Student: The target is a helix-turn-helix domain protein from Eubacteriales, with this sequence: MSQSALTFGNFINKKRKIKGITQKNVADALGVTTVYVCDIEKNRRYPPTKGDMLSKLAKILTLNEDEKNILYDLAGSDKGCAPPDLTEYIMSSDIIRTALRTAKKKATTDDWQQFIDNLHKK

The starting nanobody, numbered sequentially along its chain, is: QVQLVESGGGLVQAGGSLRLSCAASGYIDGVLRMGWFRQAPGKEREGVAAMFYHRDYSLYADSVKGRFTISRDKGKNTVYLQMDSLKPEDTATYYCAAKVYSRARGFSYQWGQGTQVTVSS

Here is the predicted structure of the unmutated complex.
């Protein structure tokens, strides 16, 4: 029995209601049953973590970039894993994994901030 | 590992306001988001508001939208819940909560002790 209301399910429910669409509308767009969507919103089912389903959900709910990141963060934390979009990115290249392992050993918060700033200059 | 201390509860007349505070200490690096839950006698605990730690993004339960505002203090690990236009239905014990990741425990909620809010008619 779920005790939490500030979860992936709550976020989906809120955004769906703001957009003014039904659980059936979401289910049809995702290719799932309405019961599946209902179970997700009521926290009776873990969030889907395949990047395709979450990206489709973000599109249907018309989420902006910050809201997409929230969606992925909630999906990961509620299922007990890393955000799925980051998981896919990490697995896309050996250099990314090498960089993250190096950073794990050596990087400070200031190093990460400098990295972000440098990327924004591009 | 994170300690949460609430303050600011009390008795207020309908239509009034209260401001709850939640100070976080200890292992802050793992905090993903902070927020407020409430539980009235005989009811399930429900989420009221949450704020994502490194984003200026907030979520609210429908029942408090437009009346409650969650915010944080820059430079302190403290979140606030400003509660305006209070109704008797808002009467509950309010709990500060943090969603936390740690290597030892994985994902978990950490809870404060709770503070009572009573709204009289």
């Amino acid at each position: 029995m779920s005790q939490s209301a500030l979860t992936f399910g709550n976020f989906i429910n809120k955004k769906r209601k703001i957009k003014g669409i039904t659980q059936k509308n979401v289910a049809d767009a995702l290719g799932v049953t309405t019961v599946y969507v209902c179970d997700i919103e009521k926290n009776r089912r873990y969030p889907p973590t395949k990047g395709d389903m979450l990206s489709k959900l973000a599109k249907i709910l018309t989420l902006n970039e910050d809201e997409k990141n929230i969606l992925y963060d909630l999906a990961g934390s509620d299922k007990g894993c890393a955000p799925p979009d980051l998981t896919e990115y990490i697995m896309s290249s050996d250099i990314i994994r090498t960089a993250l392992r190096t950073a794990k050993k050596k990087a400070t918060t200031d190093d990460w901030q400098q990295f972000i700033d440098n990327l924004h200059k591009k | 590992q994170v300690q949460l201390v609430e303050s600011g509860g009390g008795l207020v007349q309908a239509g009034g306001s209260l401001r709850l505070s939640c100070a976080a200490s200890g292992y802050i690096d793992g905090v993903l988001r902070m927020g407020w839950f409430r539980q009235a006698p005989g009811k399930e605990r429900e989420g009221v508001a949450a704020m994502f730690y490194h984003r200026d993004y907030s979520l609210y339960a429908d029942s408090v939208k437009g009346r409650f505002t969650i915010s944080r203090d820059k430079g302190k690990n403290t979140v606030y819940l400003q509660m305006d236009s209070l109704k008797p239905e808002d009467t509950a014990t309010y709990y500060c909560a943090a969603k936390v990741y740690s290597r030892a425990r994985g994902f978990s909620y950490q809870w404060g002790q709770g503070t009572q809010v009573t709204v009289s008619s």

Tutor: All structures and effects on binding here are computed predictions, untested by experiment.

Student: What does the first round's substitution, Y57L in the binder's CDR2, do?

Tutor: It is predicted to be severely damaging. Y57 rests against target F11, E67 and I70 and hydrogen bonds to target K15. With leucine, the binder cannot be placed reliably. Leucine stays hydrophobic but lacks the broad ring and hydroxyl, which this patch probably needs. The starting design remains the baseline.

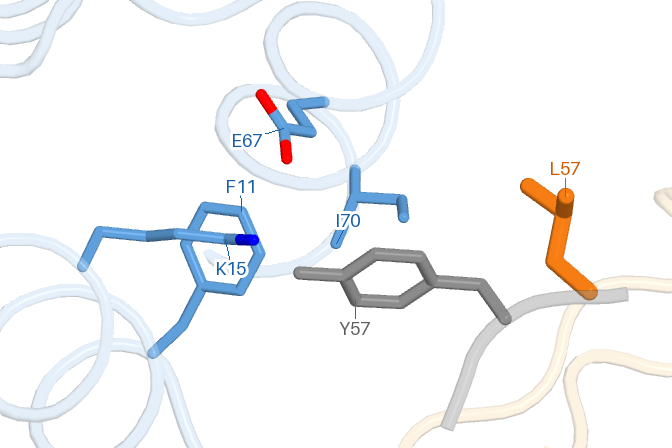
Y57L beside target F11, K15, E67 and I70, with the old side chain gray, the new one orange and target residues blue. These views use one predicted model apiece and draw its polar contacts as dashes; only those that persist from model to model count as bonds in the text.

Student: What about S58E, next door?

Tutor: That is predicted to be tolerated, without benefit, so it is not kept. The serine only grazes target K14, and glutamate finds no lasting partner despite that nearby positive charge. Binder F37 trades target S4 for Q3.

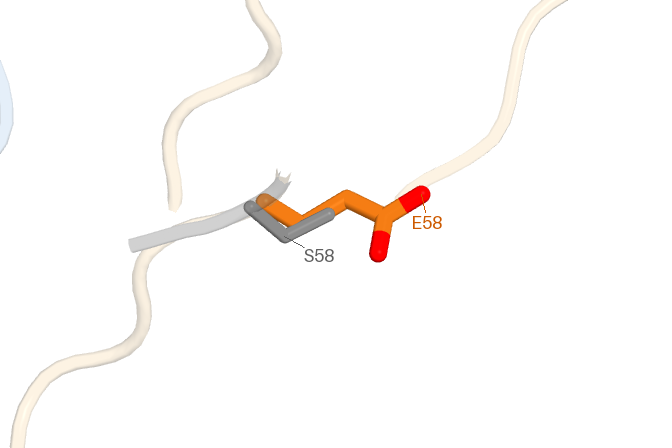
S58E, with no target residue close enough to draw.

Student: How does K99P in CDR3 fare?

Tutor: By the score it is far inferior, and the baseline stands. The lysine lies against target S77, whereas the proline variant yields no dependable complex. Proline removes a long, charged side chain and constrains the backbone, and either change could be responsible.

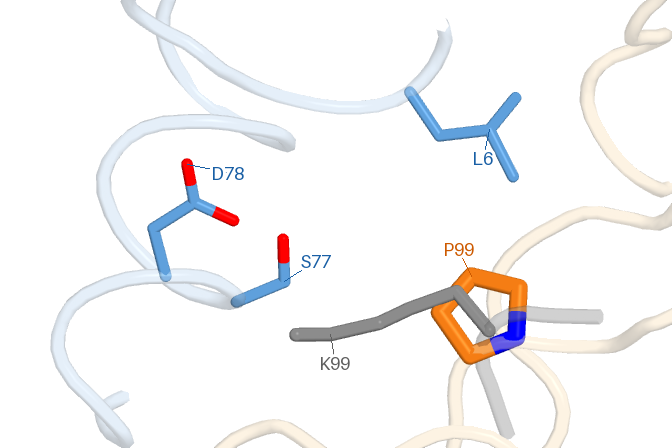
K99P with target L6, S77 and D78.

Student: And L32A in CDR1?

Tutor: It is about level with the baseline and is set aside. Alanine gives up leucine's faint touch on target S77. Elsewhere, gains and losses may cancel: for example, binder Y60 gains a backbone hydrogen bond to target K14, while binder Y57 stops leaning on target E67.

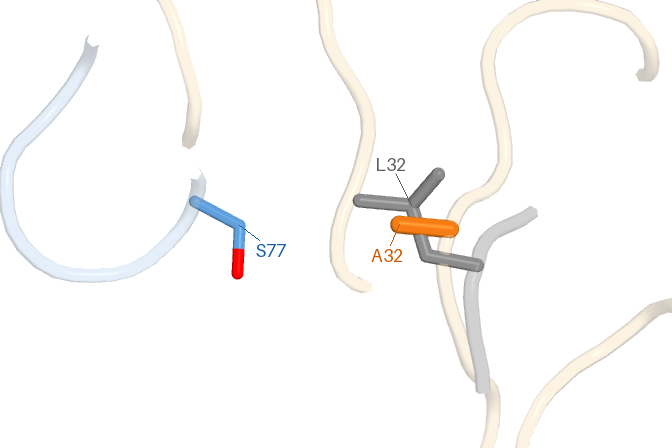
L32A with target S77.

Student: What happens with L32S+F107Y, in CDR1 and CDR3?

Tutor: The pair is predicted to be neutral, so neither carries forward. Serine also loses the light touch on target S77. F107 covers target S77 and the loop residues G80 and C81, but tyrosine keeps only S77, and its hydroxyl finds no bonding partner. Target L6 meanwhile meets binder F52 and L59 instead of F37.

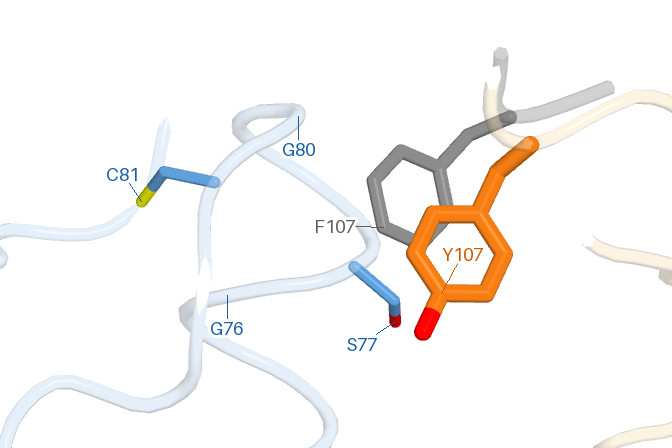
F107Y with target G76, S77, G80 and C81.

Student: And R55N+F107W, in CDR2 and CDR3?

Tutor: This pair is predicted to be advantageous and becomes the baseline. Tryptophan keeps the contacts with target S77 and G80 and hydrogen bonds to the backbone of C81, using a ring NH that phenylalanine lacks. R55 lies along target I70 and forms a salt bridge with D73, while the shorter asparagine merely brushes target D66 and I70.

Target D73 instead meets binder L32 and hydrogen bonds with binder H54. The backbone of binder Y60 bonds to target K14, though binder R33 loses its packing with target L74 and its salt bridge to D78. Since the substitutions arrive together, neither can take the credit alone.

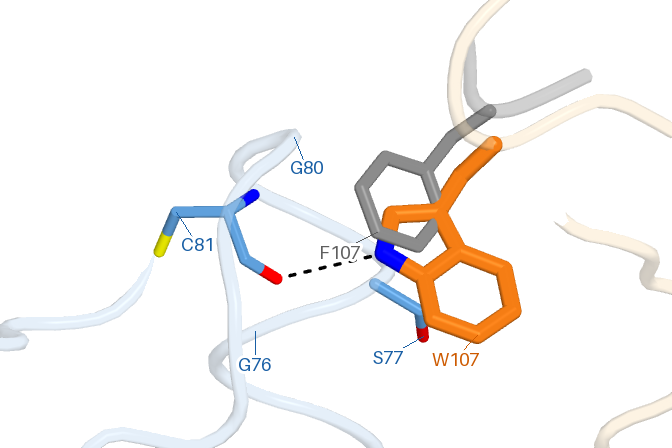
F107W with target G76, S77, G80 and C81.

Student: What does H54R in CDR2 do to that design?

Tutor: The result is inferior by the score, so histidine stays. Its hydrogen bond to target D73 disappears, and arginine only skims target Q113. Arginine could pair with aspartate in principle, but its length or geometry seems unsuitable here.

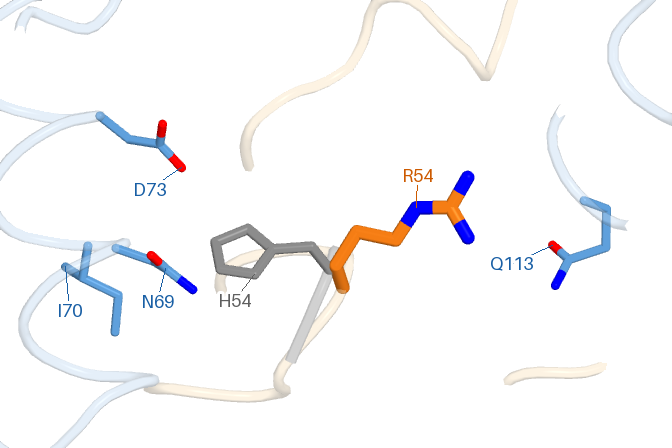
H54R with target N69, I70, D73 and Q113.

Student: How about R33Q in CDR1?

Tutor: Glutamine is predicted to be tolerated, leaving the baseline unchanged. R33 now has just glancing contacts with target L6, L74, S77 and D78, and glutamine retains only the first. Binder K99 gains a hydrogen bond to target S77 and a salt bridge to D78, perhaps offsetting the loss of binder H54's bond to target D73.

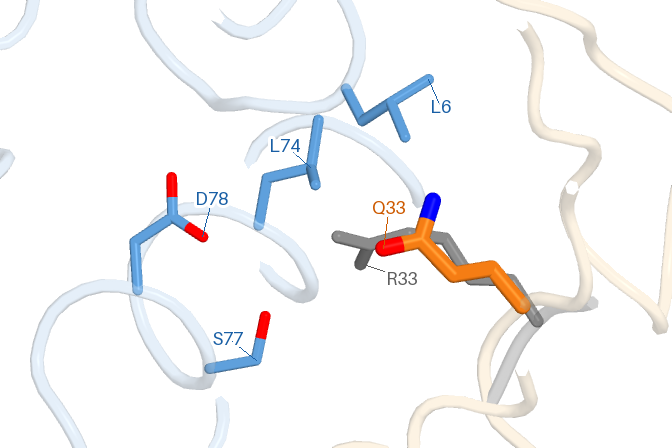
R33Q with target L6, L74, S77 and D78.

Student: What comes of Y57R?

Tutor: It is predicted to be highly damaging and is discarded. Tyrosine's contacts with target F11, K15, E67 and I70 give way to a complex with no trustworthy arrangement. Arginine can hydrogen bond, but it probably replaces the ring poorly and would bring positive charge near target K15.

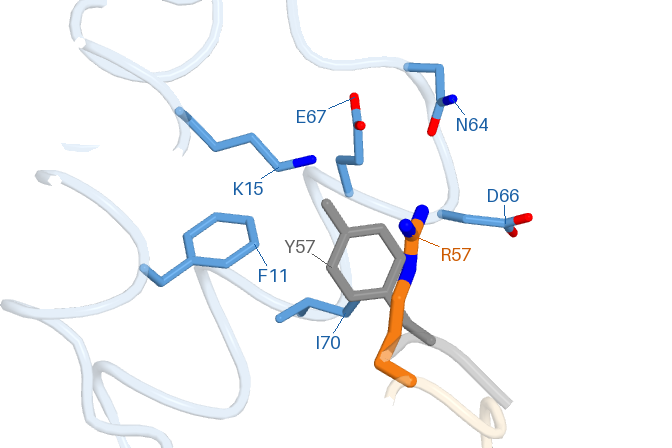
Y57R with target F11, K15, N64, D66, E67 and I70.

Student: And Y57L, this time on the current baseline?

Tutor: Again it is far inferior by the score, with no reliable placement, so Y57 remains. Neither an aliphatic nor a basic replacement serves, which suggests that this site favors aromatic packing and hydrogen bonding in one residue.

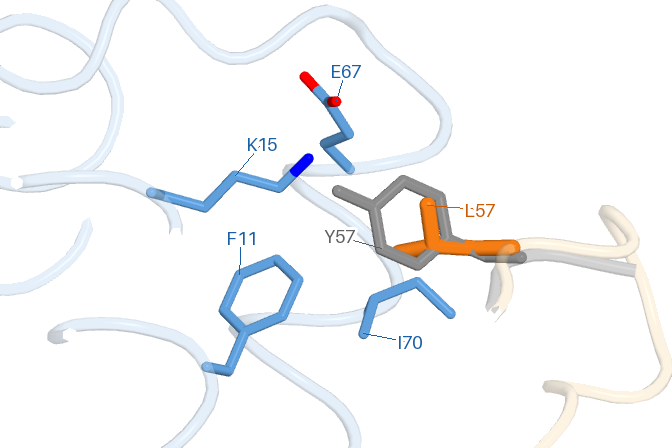
Y57L with target F11, K15, E67 and I70.

Student: What does the round with R33V show?

Tutor: Valine is superior by the score and joins the baseline. In place of arginine's loose contacts, its compact hydrophobic side chain sits against target L6. The binder shifts: its F37 meets target A5, and its K99 hydrogen bonds to target S77 and the backbone of L6. Three contacts go, those of binder H54, Y57 and W107 with target D73, F11 and G80 respectively. A better fit around target L6 plausibly outweighs them.

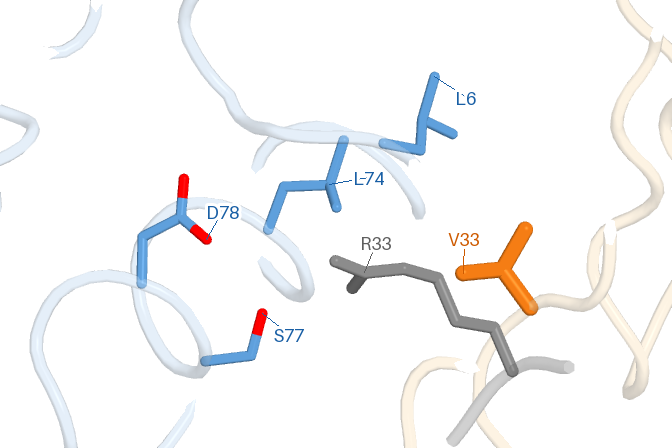
R33V with target L6, L74, S77 and D78.

Student: And the neighboring M34V?

Tutor: It is predicted to be advantageous and is carried forward. Methionine has no persistent target contact, and valine scarcely reaches target L6, so the contacts do not explain the gain. An effect on how CDR1 is supported is possible.

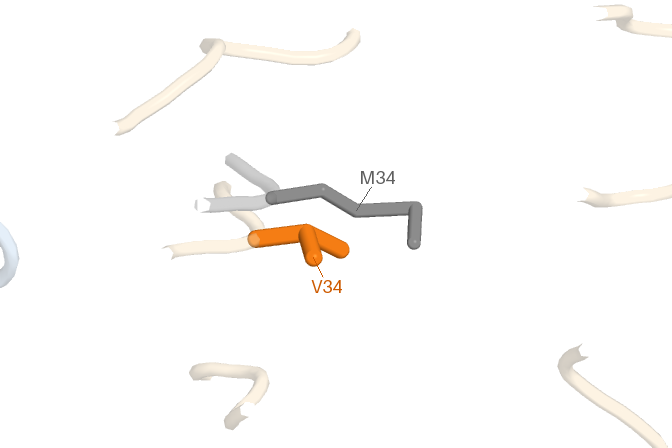
M34V, with no target residue near enough to show.

Student: What about A104S in CDR3?

Tutor: The prediction is essentially unchanged, and alanine stays. Neither residue engages the target steadily, so the added hydroxyl has no evident role at the interface.

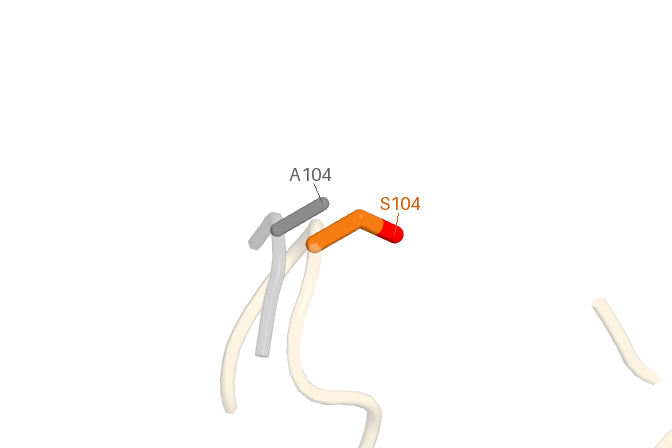
A104S, with no target residue within drawing range.

Student: How does L32T+F52L, in CDR1 and CDR2, turn out?

Tutor: The combination is predicted to be very damaging and is dropped. In the baseline, L32 lies against target D73, and F52 covers the hydrophobic target residues I70 and L74. The variant has no convincing binding arrangement. Earlier designs tolerate alanine or serine at binder position 32, which casts suspicion on losing the phenylalanine ring, but F52L is never tried alone.

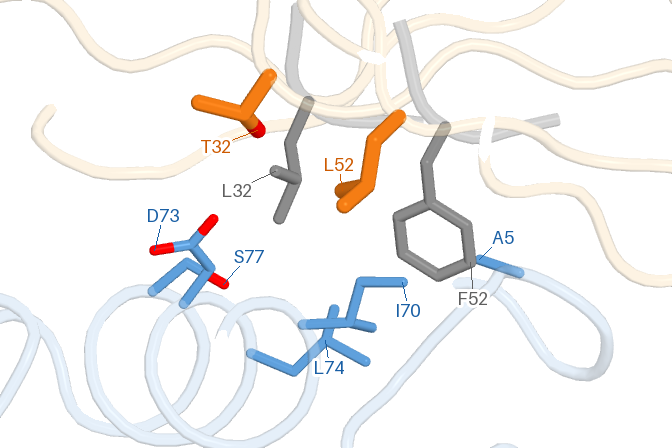
L32T+F52L with target A5, I70, D73, L74 and S77.

Student: And S58T in CDR2?

Tutor: Threonine is predicted to be tolerated but is not adopted. Like serine here, and glutamate earlier, it makes no stable target contact, which probably explains this position's indifference.

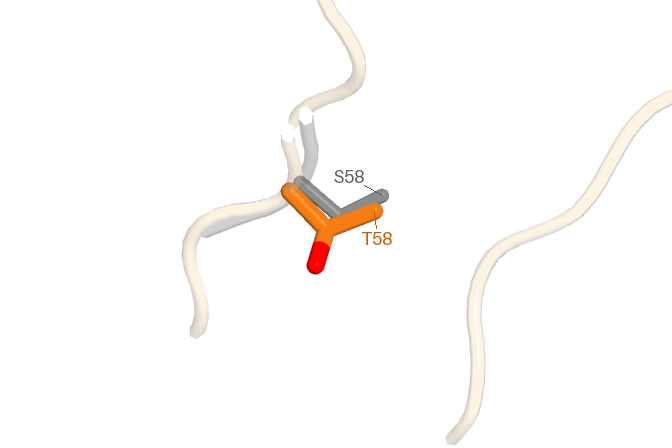
S58T, with no target residue close enough to draw.

Student: What does H54S do?

Tutor: It roughly ties with the baseline, which stands. Histidine has had no bond to target D73 since R33V, and serine only brushes that residue. Unlike in the H54R round, there is apparently little left to lose here.

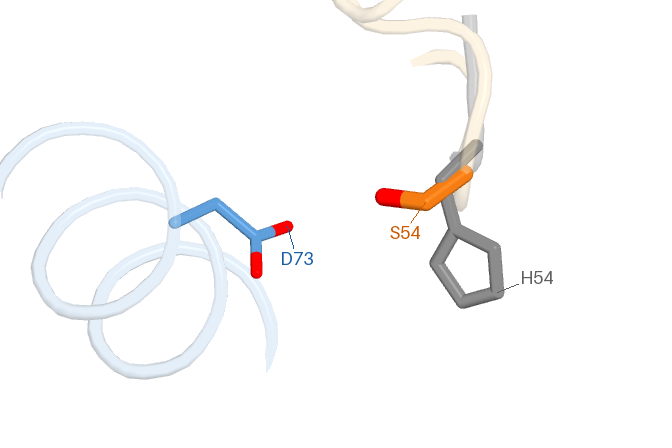
H54S with target D73.

Student: What about V33E+V100T, in CDR1 and CDR3?

Tutor: That design is far inferior by the score, so both valines stay. Glutamate still meets target L6, and binder position 100 has no steady contact either way. However, target L6 loses binder F37 and its backbone bond with binder K99, meeting binder A50 and F52 instead. Binder D29 also gains a hydrogen bond to target T109. Placing a charge against leucine may be costly, though V100T could also disturb CDR3.

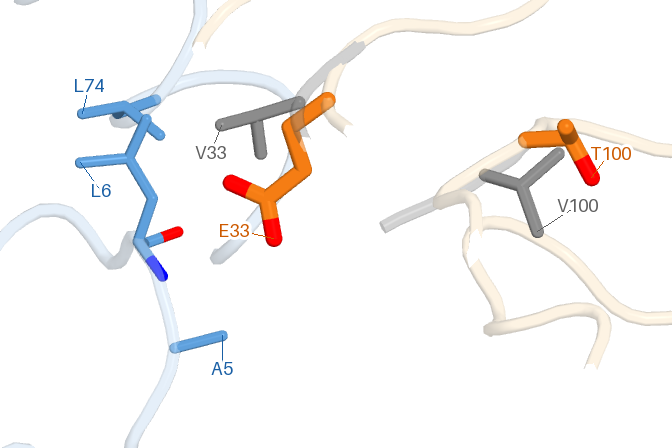
V33E+V100T with target A5, L6 and L74.

Student: And R103E in CDR3?

Tutor: The charge reversal is predicted to be neutral and is not retained. Neither side chain holds a target contact, so charge seems to matter little there.

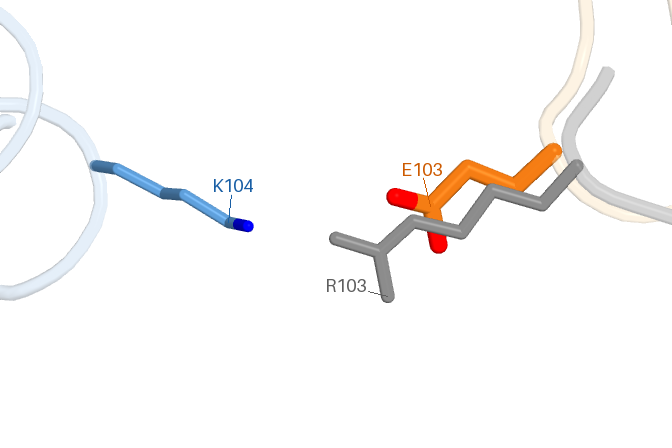
R103E with target K104.

Student: Which design is best overall?

Tutor: The one carrying R33V+M34V+R55N+F107W. It is far superior to the start by the score, and its modeled interface is moderately confident. Its sequence is: QVQLVESGGGLVQAGGSLRLSCAASGYIDGVLVVGWFRQAPGKEREGVAAMFYHNDYSLYADSVKGRFTISRDKGKNTVYLQMDSLKPEDTATYYCAAKVYSRARGWSYQWGQGTQVTVSS

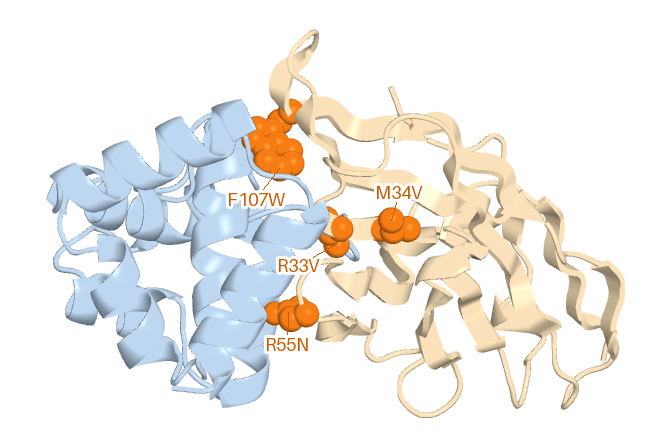
The final complex, with the target pale blue, the binder pale orange and side chains that differ from the start as orange spheres.

Student: What does this target want from a binder?

Tutor: The predictions favor aromatic CDR2 residues against the target's helices. The clearest case is Y57, which lies on target E67 and I70 and hydrogen bonds to K15 and E67, while F52 covers target I70 and L74. Around target L6 they favor a largely hydrophobic cluster of binder V33, F37 and Y109, with valine at neighboring position 34.

Polar anchoring comes from binder K99, which bonds to the target's L6 backbone, S77 and D78, and from binder D62 and the Y60 backbone, which engage target K14. Binder L59 lies on target F11 and K14, and binder L32 on target D73. Binder W107 rests on target S77 and is favored together with N55.

The predictions argue against leucine or arginine at binder position 57, proline at 99, arginine at 54, and the pairs L32T+F52L and V33E+V100T. Positions 58, 103 and 104 accept the substitutions tried but offer no expected gain in binding.